Interviewer: Which surface of the target does the binder cover? We start with an antibody Fv against beta-L-arabinobiosidase (HypBA2) from Bifidobacterium longum subsp. longum.

The target, possibly a single domain: TNVDSASKSTTNVAKDADVTGTTYAEKDTNYPAKNAVDGKTVMESFWGTKGSENKTDTLNIKFKDGKQKIDDIRLYFYQSSSSQTISGYAEPANYKLEYQKDDGTWAPIADQVRTPNYAGANYNRIQFTPVETTTIRVTFTPQAGMAVGVKEIEAYNT

The starting Fv: VH: QVQLVQSGAEVKKPGASVKVSCKAFGYTFTGHALHWVRQAPGQGLEWVGWINPNSGNTNYAQKFQGRVTMTRDTSISTAYMELSRLRSDDTAVYYCARVYWGYDAFDIWGQGTMVTVSS VL: DIQMTQSPSSVSASVGDRVTIACRASESISSYLNWYQQRPGKAPQLLIYYASRLQSGVPSRFSGSGSGTDFTLTINSLQPEDFATYYCQQSWTYPYTFGGGTKLEIK

Structure prediction before any mutation:
């Protein structure tokens, strides 16, 4: 465990979220969408899109406790290595973040500060002007010939 | 001060290859994806693909798959696009462009490299 | 692939006029729509990103609006330096695609 993670006191409101509406959510028998919100960032617990014929896939996160104010999203990607039996995964080429407005329509999360600037191989932190919402979604464009694995998505009010 | 500077114009015969360079100044080269966009004379803009300069990973538009190779040399902050088996309809100005991440707007463009393919 | 349709293909206008250029996507692109200005013989330059955000250094007479499939670039009080070709571009999904362009000419 990371000492920095143990010292944080903010609540991850995405943990155990309803992932209904996620594309390619249940087709990969070993890597279902709920793995992205189970609170685990270990390599075996990820949502995987390997086998998807979609040009993009979207992870849909409806917070279990309803409407939340958030300003900080963290994304943890799974990556394959030459020594692993799970192959074909790399960080996405791109990801798009959106939230659901009260009228049910979607809006982009604006004014994002991403660390790192491009999709990082593992950990990505996205800070933004706070929004109040019940639901976020993230749409991933994979790298050519690769699939996307999301170990965890977290959301905070920091 | 932020700029992308490309190699000079090229004249090629059908069947040949061309390699265009794009050197970055004034920003951290590995911190931004670099895209390639072309424009045939008198025509609009067409996306060719991109490279992540940090990892070397690439993504190409389907019509160029198998003919384009994008590479980089991080020690000299330079990206390359090589297009093989050239045809007359590859005649275009080729631009490299830096991406404003998350929005994927092209915020910095190279000056362009004219590639003329004629027999 | 997402097809981007710009209209009009050209417009003739005078200094001081207000001009509106439309861009339509063949499917929803949320707000991932960018606008560029290209002067003859020059590379495009970013004007508007994310449908409505003004790029640093772009005059406030330029504005963008829209979401989903229908987008608009507006230029208020045209200046001589605004006579150029304008392109929209979607950045929702690969391949990123551009509109056919709108040439803005002096009347």
């Amino acid at each position: 465990t990371n000492v920095d993670s143990a010292s944080k006191s903010t609540t991850n409101v995405a943990k155990d979220a309803d992932v209904t509406g996620t594309t390619y959510a249940e087709k990969d028998t070993n890597y279902p969408a709920k793995n992205a919100v189970d609170g685990k960032t270990v390599m075996e617990s990820f949502w995987g899109t390997k086998g998807s014929e979609n040009k993009t896939d979207t992870l849909n996160i409806k917070f279990k406790d309803g409407k939340q104010k958030i300003d900080d999203i963290r994304l943890y990607f799974y990556q394959s290595s030459s020594s692993q039996t799970i192959s074909g995964y790399a960080e996405p080429a791109n990801y798009k973040l959106e939230y659901q407005k009260d009228d049910g329509t979607w809006a982009p999360i604006a004014d994002q500060v991403r660390t790192p600037n491009y999709a990082g191989a593992n950990y990505n932190r996205i800070q933004f002007t706070p929004v109040e919402t019940t639901t976020i979604r993230v749409t991933f464009t994979p790298q050519a010939g690769m699939a996307v694995g999301v170990k965890e998505i977290e959301a905070y009010n920091t | 001060q932020v700029q992308l500077v490309q190699s000079g114009a090229e004249v090629k015969k059908p069947g040949a290859s061309v390699k265009v360079s794009c050197k970055a100044f004034g920003y951290t080269f590995t911190g931004h994806a670099l895209h390639w966009v072309r424009q045939a004379p008198g025509q609009g803009l067409e996306w060719v693909g991109w490279i992540n300069p940090n990892s070397g990973n690439t993504n190409y538009a389907q019509k160029f798959q198998g003919r384009v190779t994008m590479t980089r040399d991080t020690s000299i902050s330079t990206a390359y696009m090589e297009l093989s088996r050239l045809r007359s309809d590859d005649t275009a100005v080729y631009y490299c462009a830096r991406v404003y991440w998350g929005y994927d707007a092209f915020d910095i463009w190279g000056q362009g490299t004219m590639v003329t393919v004629s027999s | 692939d997402i097809q981007m349709t710009q209209s009009p293909s050209s417009v003739s206008a005078s200094v001081g006029d207000r001009v509106t250029i439309a861009c339509r996507a063949s499917e929803s692109i949320s707000s991932y729509l960018n606008w560029y200005q290209q002067r003859p013989g020059k590379a495009p330059q970013l004007l508007i990103y994310y449908a409505s955000r003004l790029q640093s250094g772009v005059p406030s007479r330029f504005s963008g609006s829209g979401s989903g499939t229908d987008f608009t670039l507006t230029i208020n009080s045209l200046q001589p330096e605004d006579f150029a070709t304008y392109y929209c571009q979607q950045s929702w999904t690969y391949p990123y695609t551009f509109g056919g362009g709108t040439k803005l000419e002096i009347k």

Designer: It covers a face of beta strands and the adjoining loops. The light chain lies over the target's Lys96, Glu98 and Pro108, while the heavy chain reaches Ala93, Asn117 and Tyr118. Binder residues carry H: or L: for heavy or light, and target residues have no prefix. Numbering is sequential along each chain. All structures and binding outcomes here are computed predictions, not measurements.

Interviewer: The first trial puts isoleucine in place of L:Ser31, glutamate in place of L:Ser91 and aspartate in place of L:Trp92. What happens?

Designer: The modelled interaction gets far weaker, so the starting design stays. Originally, L:Ser31 in CDR-L1 rests against Pro108, the L:Ser91 backbone in CDR-L3 hydrogen-bonds to Lys96, and L:Trp92 covers Lys96, Glu98 and Thr139. The variant cannot be placed reliably. Losing the ring and adding acids near Glu98 may both hurt.

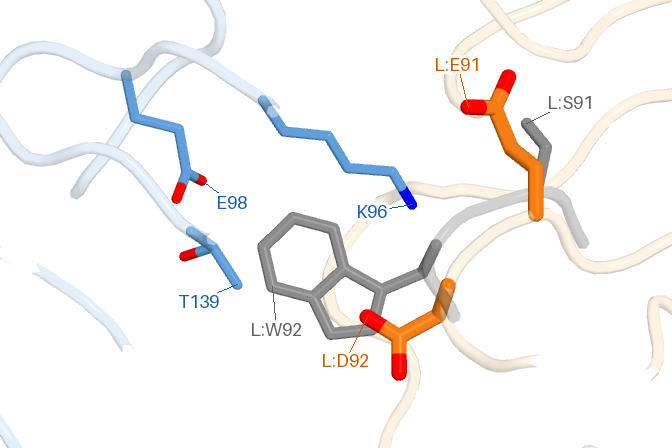
Aspartate in place of L:Trp92 and glutamate in place of L:Ser91, with old side chains gray, new ones orange, and target Lys96, Glu98 and Thr139 blue. Here and below, any dashes link polar atoms that lie close in one sampled model; the description keeps to bonds found in a majority of the models.

Interviewer: What about arginine in place of H:Asn54, alanine in place of H:Gly102 and alanine in place of L:Tyr50?

Designer: That far outperforms the start in silico, and all three carry forward. H:Arg54 in CDR-H2 keeps the contacts with Tyr118, and H:Ala102 in CDR-H3 settles against Gln112. In CDR-L2, L:Ala50 only grazes Pro108 and gives up tyrosine's hydrogen bond to the Ile109 backbone, which H:Tyr103 now makes. Removing the ring may give CDR-H3 room.

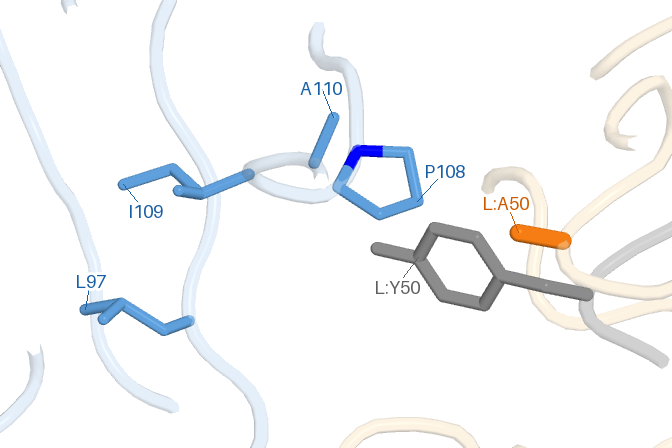
Alanine in place of L:Tyr50, beside target Pro108, Ile109 and Ala110.

Interviewer: And tryptophan in place of H:Asp104?

Designer: It underperforms badly in silico and is dropped. This CDR-H3 aspartate only brushes Asn94 and Lys96. Tryptophan presses against both, but H:Tyr100 and H:Ala102 lose Gln112. The bulk probably displaces the loop, and a negative charge near Lys96 disappears too.

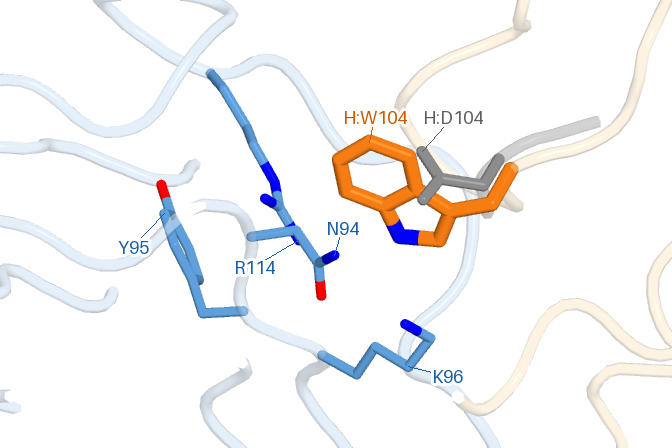
Tryptophan in place of H:Asp104, near target Asn94, Lys96 and Arg114.

Interviewer: How do asparagine in place of H:Arg54, isoleucine in place of H:Asn59 and glycine in place of H:Ala102 fare?

Designer: The modelled interaction is about unchanged, and none is kept. H:Asn54 touches Tyr118 without the hydrogen bond, H:Gly102 loosens from Gln112, and H:Ile59 in CDR-H2 just reaches Ala93. Undoing both earlier heavy-chain replacements costs little, which points to L:Ala50 as the source of that gain, although H:Ile59 clouds the comparison.

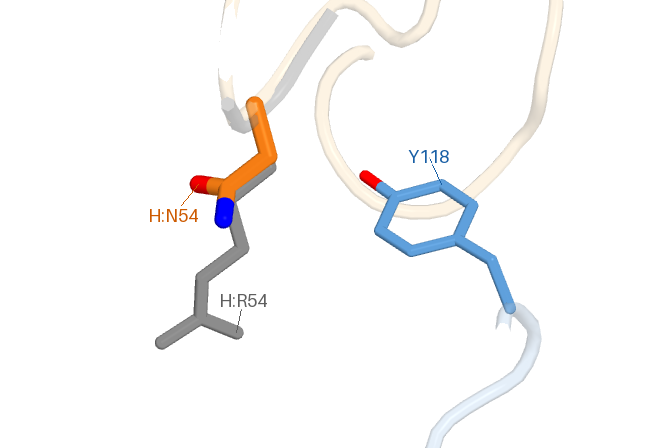
Asparagine in place of H:Arg54, beside target Tyr118.

Interviewer: What does tryptophan in place of H:Tyr100 do?

Designer: It ties in silico with the best design so far, so tyrosine stays. This CDR-H3 position loses its hydrogen bond to the Gln112 backbone, and tryptophan finds no lasting partner. Meanwhile H:Asp104 gains a salt bridge to Lys96, which may compensate.

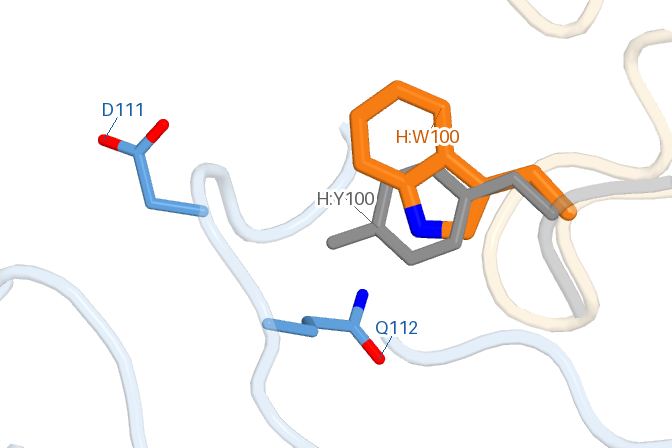
Tryptophan in place of H:Tyr100, with target Asp111 and Gln112.

Interviewer: Next come asparagine in place of H:Arg54, isoleucine in place of H:Val99 and histidine in place of H:Trp101.

Designer: The modelled interaction gets stronger, and all three are kept. H:Asn54 preserves the Tyr118 contacts. In CDR-H3, histidine lies against Asn117 and Tyr118 as tryptophan does, while neither residue at H:99 holds the target. Elsewhere, H:Asp104 pairs with Lys96 and L:Tyr94 meets Ala93. The loop may sit better, but no single replacement can take the credit.

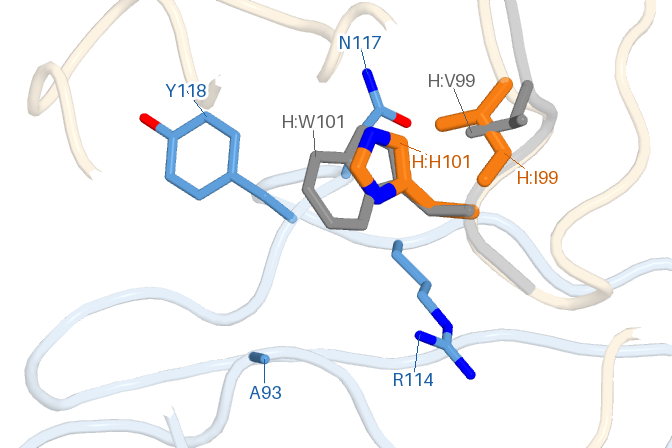
Histidine in place of H:Trp101 and isoleucine in place of H:Val99, with target Asn117 and Tyr118.

Interviewer: Then valine in place of H:Ile99, tryptophan in place of H:Tyr100 and asparagine in place of H:His101?

Designer: This set underperforms by a wide margin in silico and is discarded. None of the new residues keeps a steady hold on the target. The clearest loss is histidine's packing against Asn117 and Tyr118, which asparagine may be too short to reproduce.

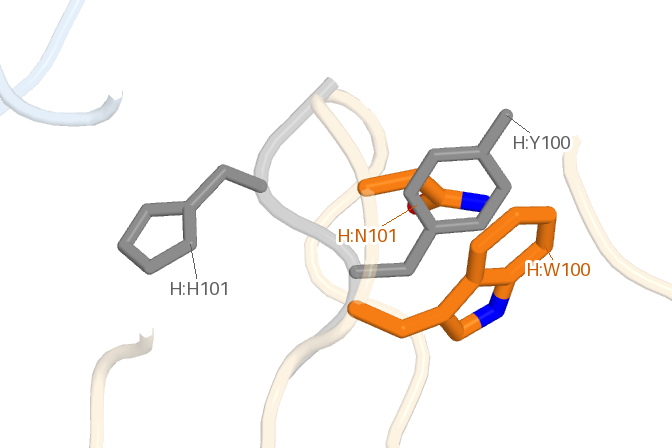
Asparagine in place of H:His101 and tryptophan in place of H:Tyr100, with the old binder laid onto the new pose.

Interviewer: What follows from serine in place of H:Gly31, tyrosine in place of H:His32 and tryptophan in place of L:Arg53?

Designer: The modelled interaction holds about level, so the set is not adopted. In CDR-H1, H:Ser31 retains the backbone hydrogen bond to Asn117, while H:Tyr32 swaps histidine's hydrogen bond there for packing. In CDR-L2, tryptophan exchanges a salt bridge with Asp111 for nonpolar contact along Pro108, Ile109 and Ala110. These trades may cancel.

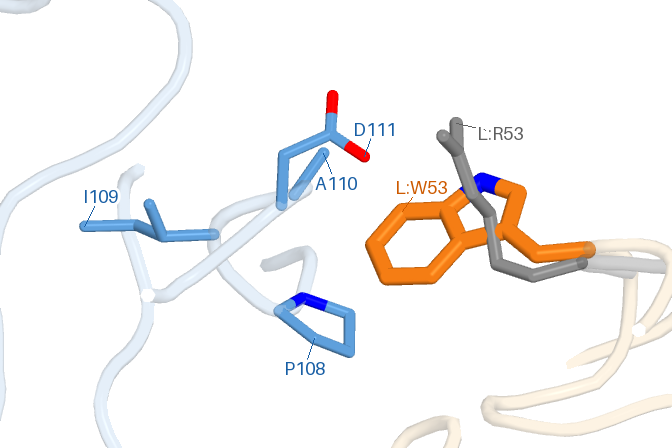
Tryptophan in place of L:Arg53, beside target Pro108, Ile109, Ala110 and Asp111.

Interviewer: And valine in place of H:Ile99, tryptophan in place of H:Tyr100 and glutamine in place of H:His101?

Designer: It underperforms slightly in silico and is set aside. H:Val99 and H:Trp100 merely skim the target, but glutamine keeps the packing against Asn117 and Tyr118 and hydrogen-bonds to the Ala93 backbone. Only H:101 differs from the much poorer asparagine variant, so glutamine's extra reach likely matters.

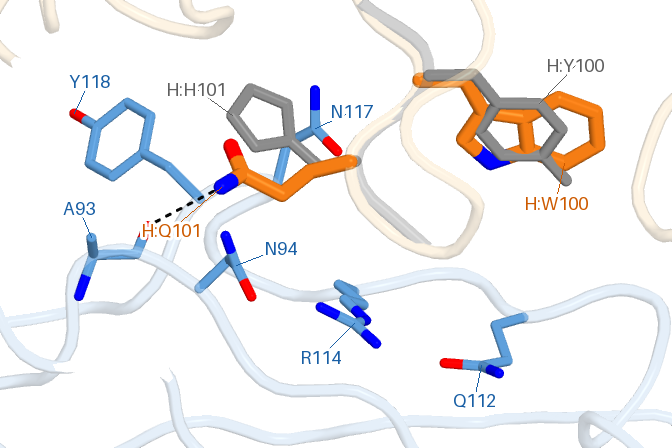
Glutamine in place of H:His101 and tryptophan in place of H:Tyr100, with target Ala93, Gln112, Asn117 and Tyr118.

Interviewer: How about serine in place of H:Gly31, tyrosine in place of H:His32, phenylalanine in place of H:Ala33 and tryptophan in place of L:Arg53?

Designer: This slightly outperforms the best design so far in silico, and all four carry forward. H:Ser31 and H:Tyr32 again meet Asn117, and L:Trp53 trades Asp111 for Pro108 and Ala110. Phenylalanine is the only addition to the earlier neutral set. Its ring reaches from CDR-H1 to Tyr118, where alanine has no stable contact, plausibly explaining the small gain.

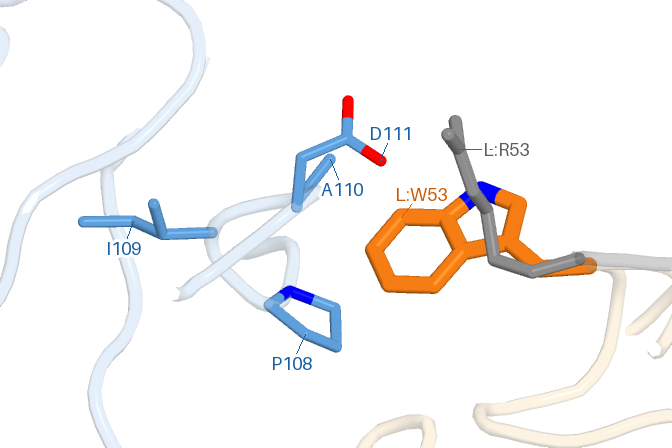
Tryptophan in place of L:Arg53, with target Pro108, Ala110 and Asp111.

Interviewer: On this background, what does tryptophan in place of H:Tyr100 give?

Designer: There is no appreciable change in silico, and tyrosine remains. It only grazes Gln112 here, so there seems little to lose when tryptophan fails to engage.

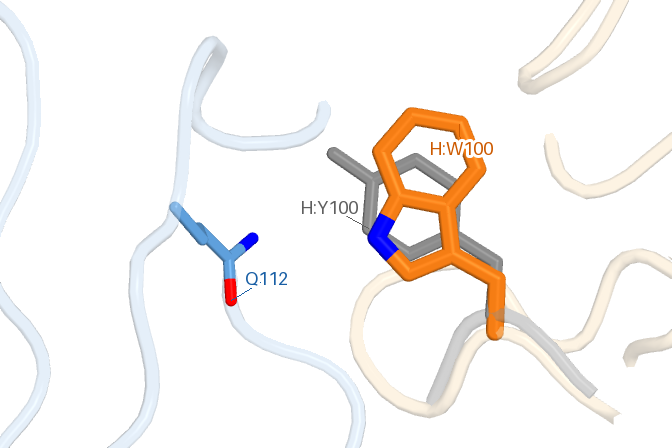
Tryptophan in place of H:Tyr100, near target Gln112.

Interviewer: And leucine in place of L:Trp92?

Designer: The modelled interaction becomes much weaker, so tryptophan stays. Leucine retains the backbone hydrogen bond and packing with Lys96 but misses Thr139, and heavy-chain contacts rearrange. Being hydrophobic is apparently not enough. The broad, flat ring may be needed to span neighbouring strands.

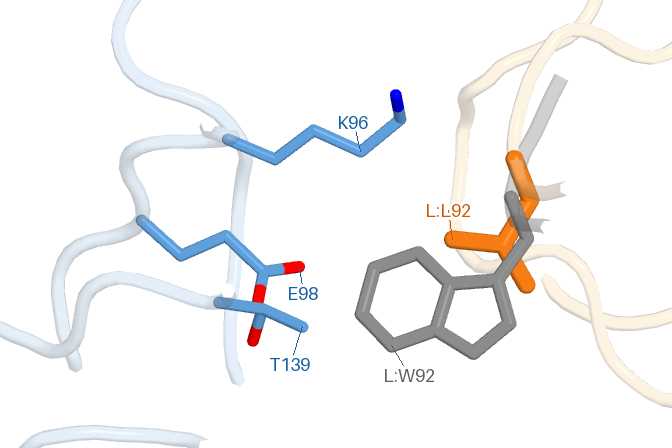
Leucine in place of L:Trp92, with target Lys96, Glu98 and Thr139.

Interviewer: What of histidine in place of H:Asn52, tryptophan in place of H:Tyr100 and tyrosine in place of L:Trp53?

Designer: They perform about the same in silico and are not retained. H:His52 in CDR-H2 leans on Tyr118 just as asparagine does, and H:Trp100 stays unengaged. L:Tyr53 keeps Ala110 but loses Pro108, which L:Ala50 picks up, perhaps offsetting the smaller ring.

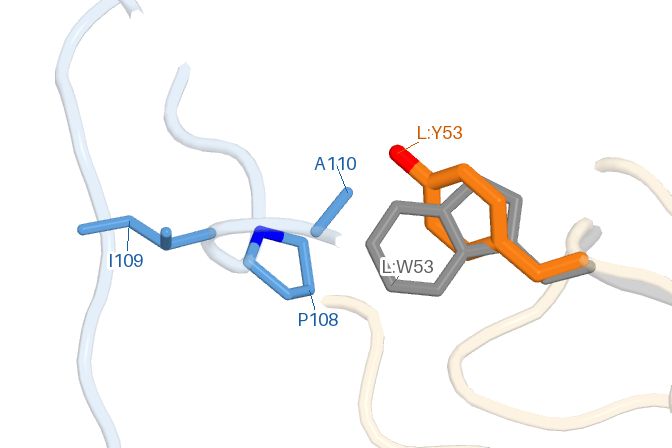
Tyrosine in place of L:Trp53, beside target Pro108, Ile109 and Ala110.

Interviewer: And histidine in place of H:Asn52, arginine in place of H:Ser55 and tryptophan in place of H:Tyr100?

Designer: The modelled interaction hardly moves, and the best design so far stands. H:His52 and H:Trp100 behave as before. Unlike serine, H:Arg55 reaches out from CDR-H2, hydrogen-bonding to Gln79 and forming a salt bridge with Glu91. However, CDR-L3 loses backbone hydrogen bonds to Lys55 and Lys96. Those losses, or the cost of stripping water from charged groups, may absorb any benefit.

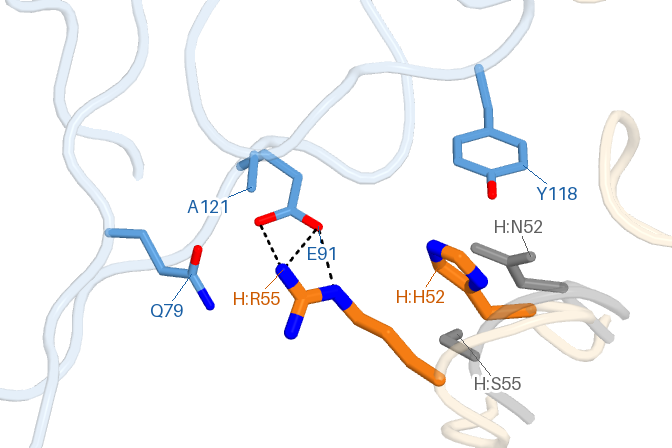
Histidine in place of H:Asn52 and arginine in place of H:Ser55, with target Gln79, Glu91 and Tyr118.

Interviewer: Which design is best overall?

Designer: The one carrying H:Ser31, H:Tyr32, H:Phe33, H:Ile99, H:His101, H:Ala102, L:Ala50 and L:Trp53. It far outperforms the start in silico, with a confidently predicted interface.

Its sequence: VH: QVQLVQSGAEVKKPGASVKVSCKAFGYTFTSYFLHWVRQAPGQGLEWVGWINPNSGNTNYAQKFQGRVTMTRDTSISTAYMELSRLRSDDTAVYYCARIYHAYDAFDIWGQGTMVTVSS VL: DIQMTQSPSSVSASVGDRVTIACRASESISSYLNWYQQRPGKAPQLLIYAASWLQSGVPSRFSGSGSGTDFTLTINSLQPEDFATYYCQQSWTYPYTFGGGTKLEIK

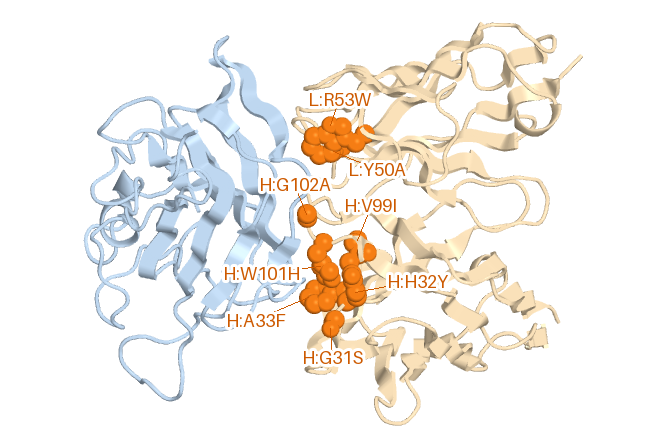
The whole final complex, with the target pale blue, the binder pale orange and side chains that differ from the start as orange spheres.

Interviewer: So what does this target want from a binder?

Designer: On the strands, the predictions favor a broad aromatic ring at L:92, spanning Lys96 and Thr139, and a small acid at H:104 paired with Lys96. They also appear to favor a small residue at L:50, with H:Tyr103 hydrogen-bonding to the backbone of Ile109, Asp111 and Gln112. At Asn117 and Tyr118, they favor a side chain at H:101 that reaches both, such as histidine, with modest help from phenylalanine at H:33.

Tryptophan at H:100 makes little difference, and the set bringing a salt bridge at H:55 gives no predicted gain. The predictions argue against shrinking L:Trp92, crowding H:104 or shortening H:101 to asparagine, and more tentatively against acids in CDR-L3 near Glu98.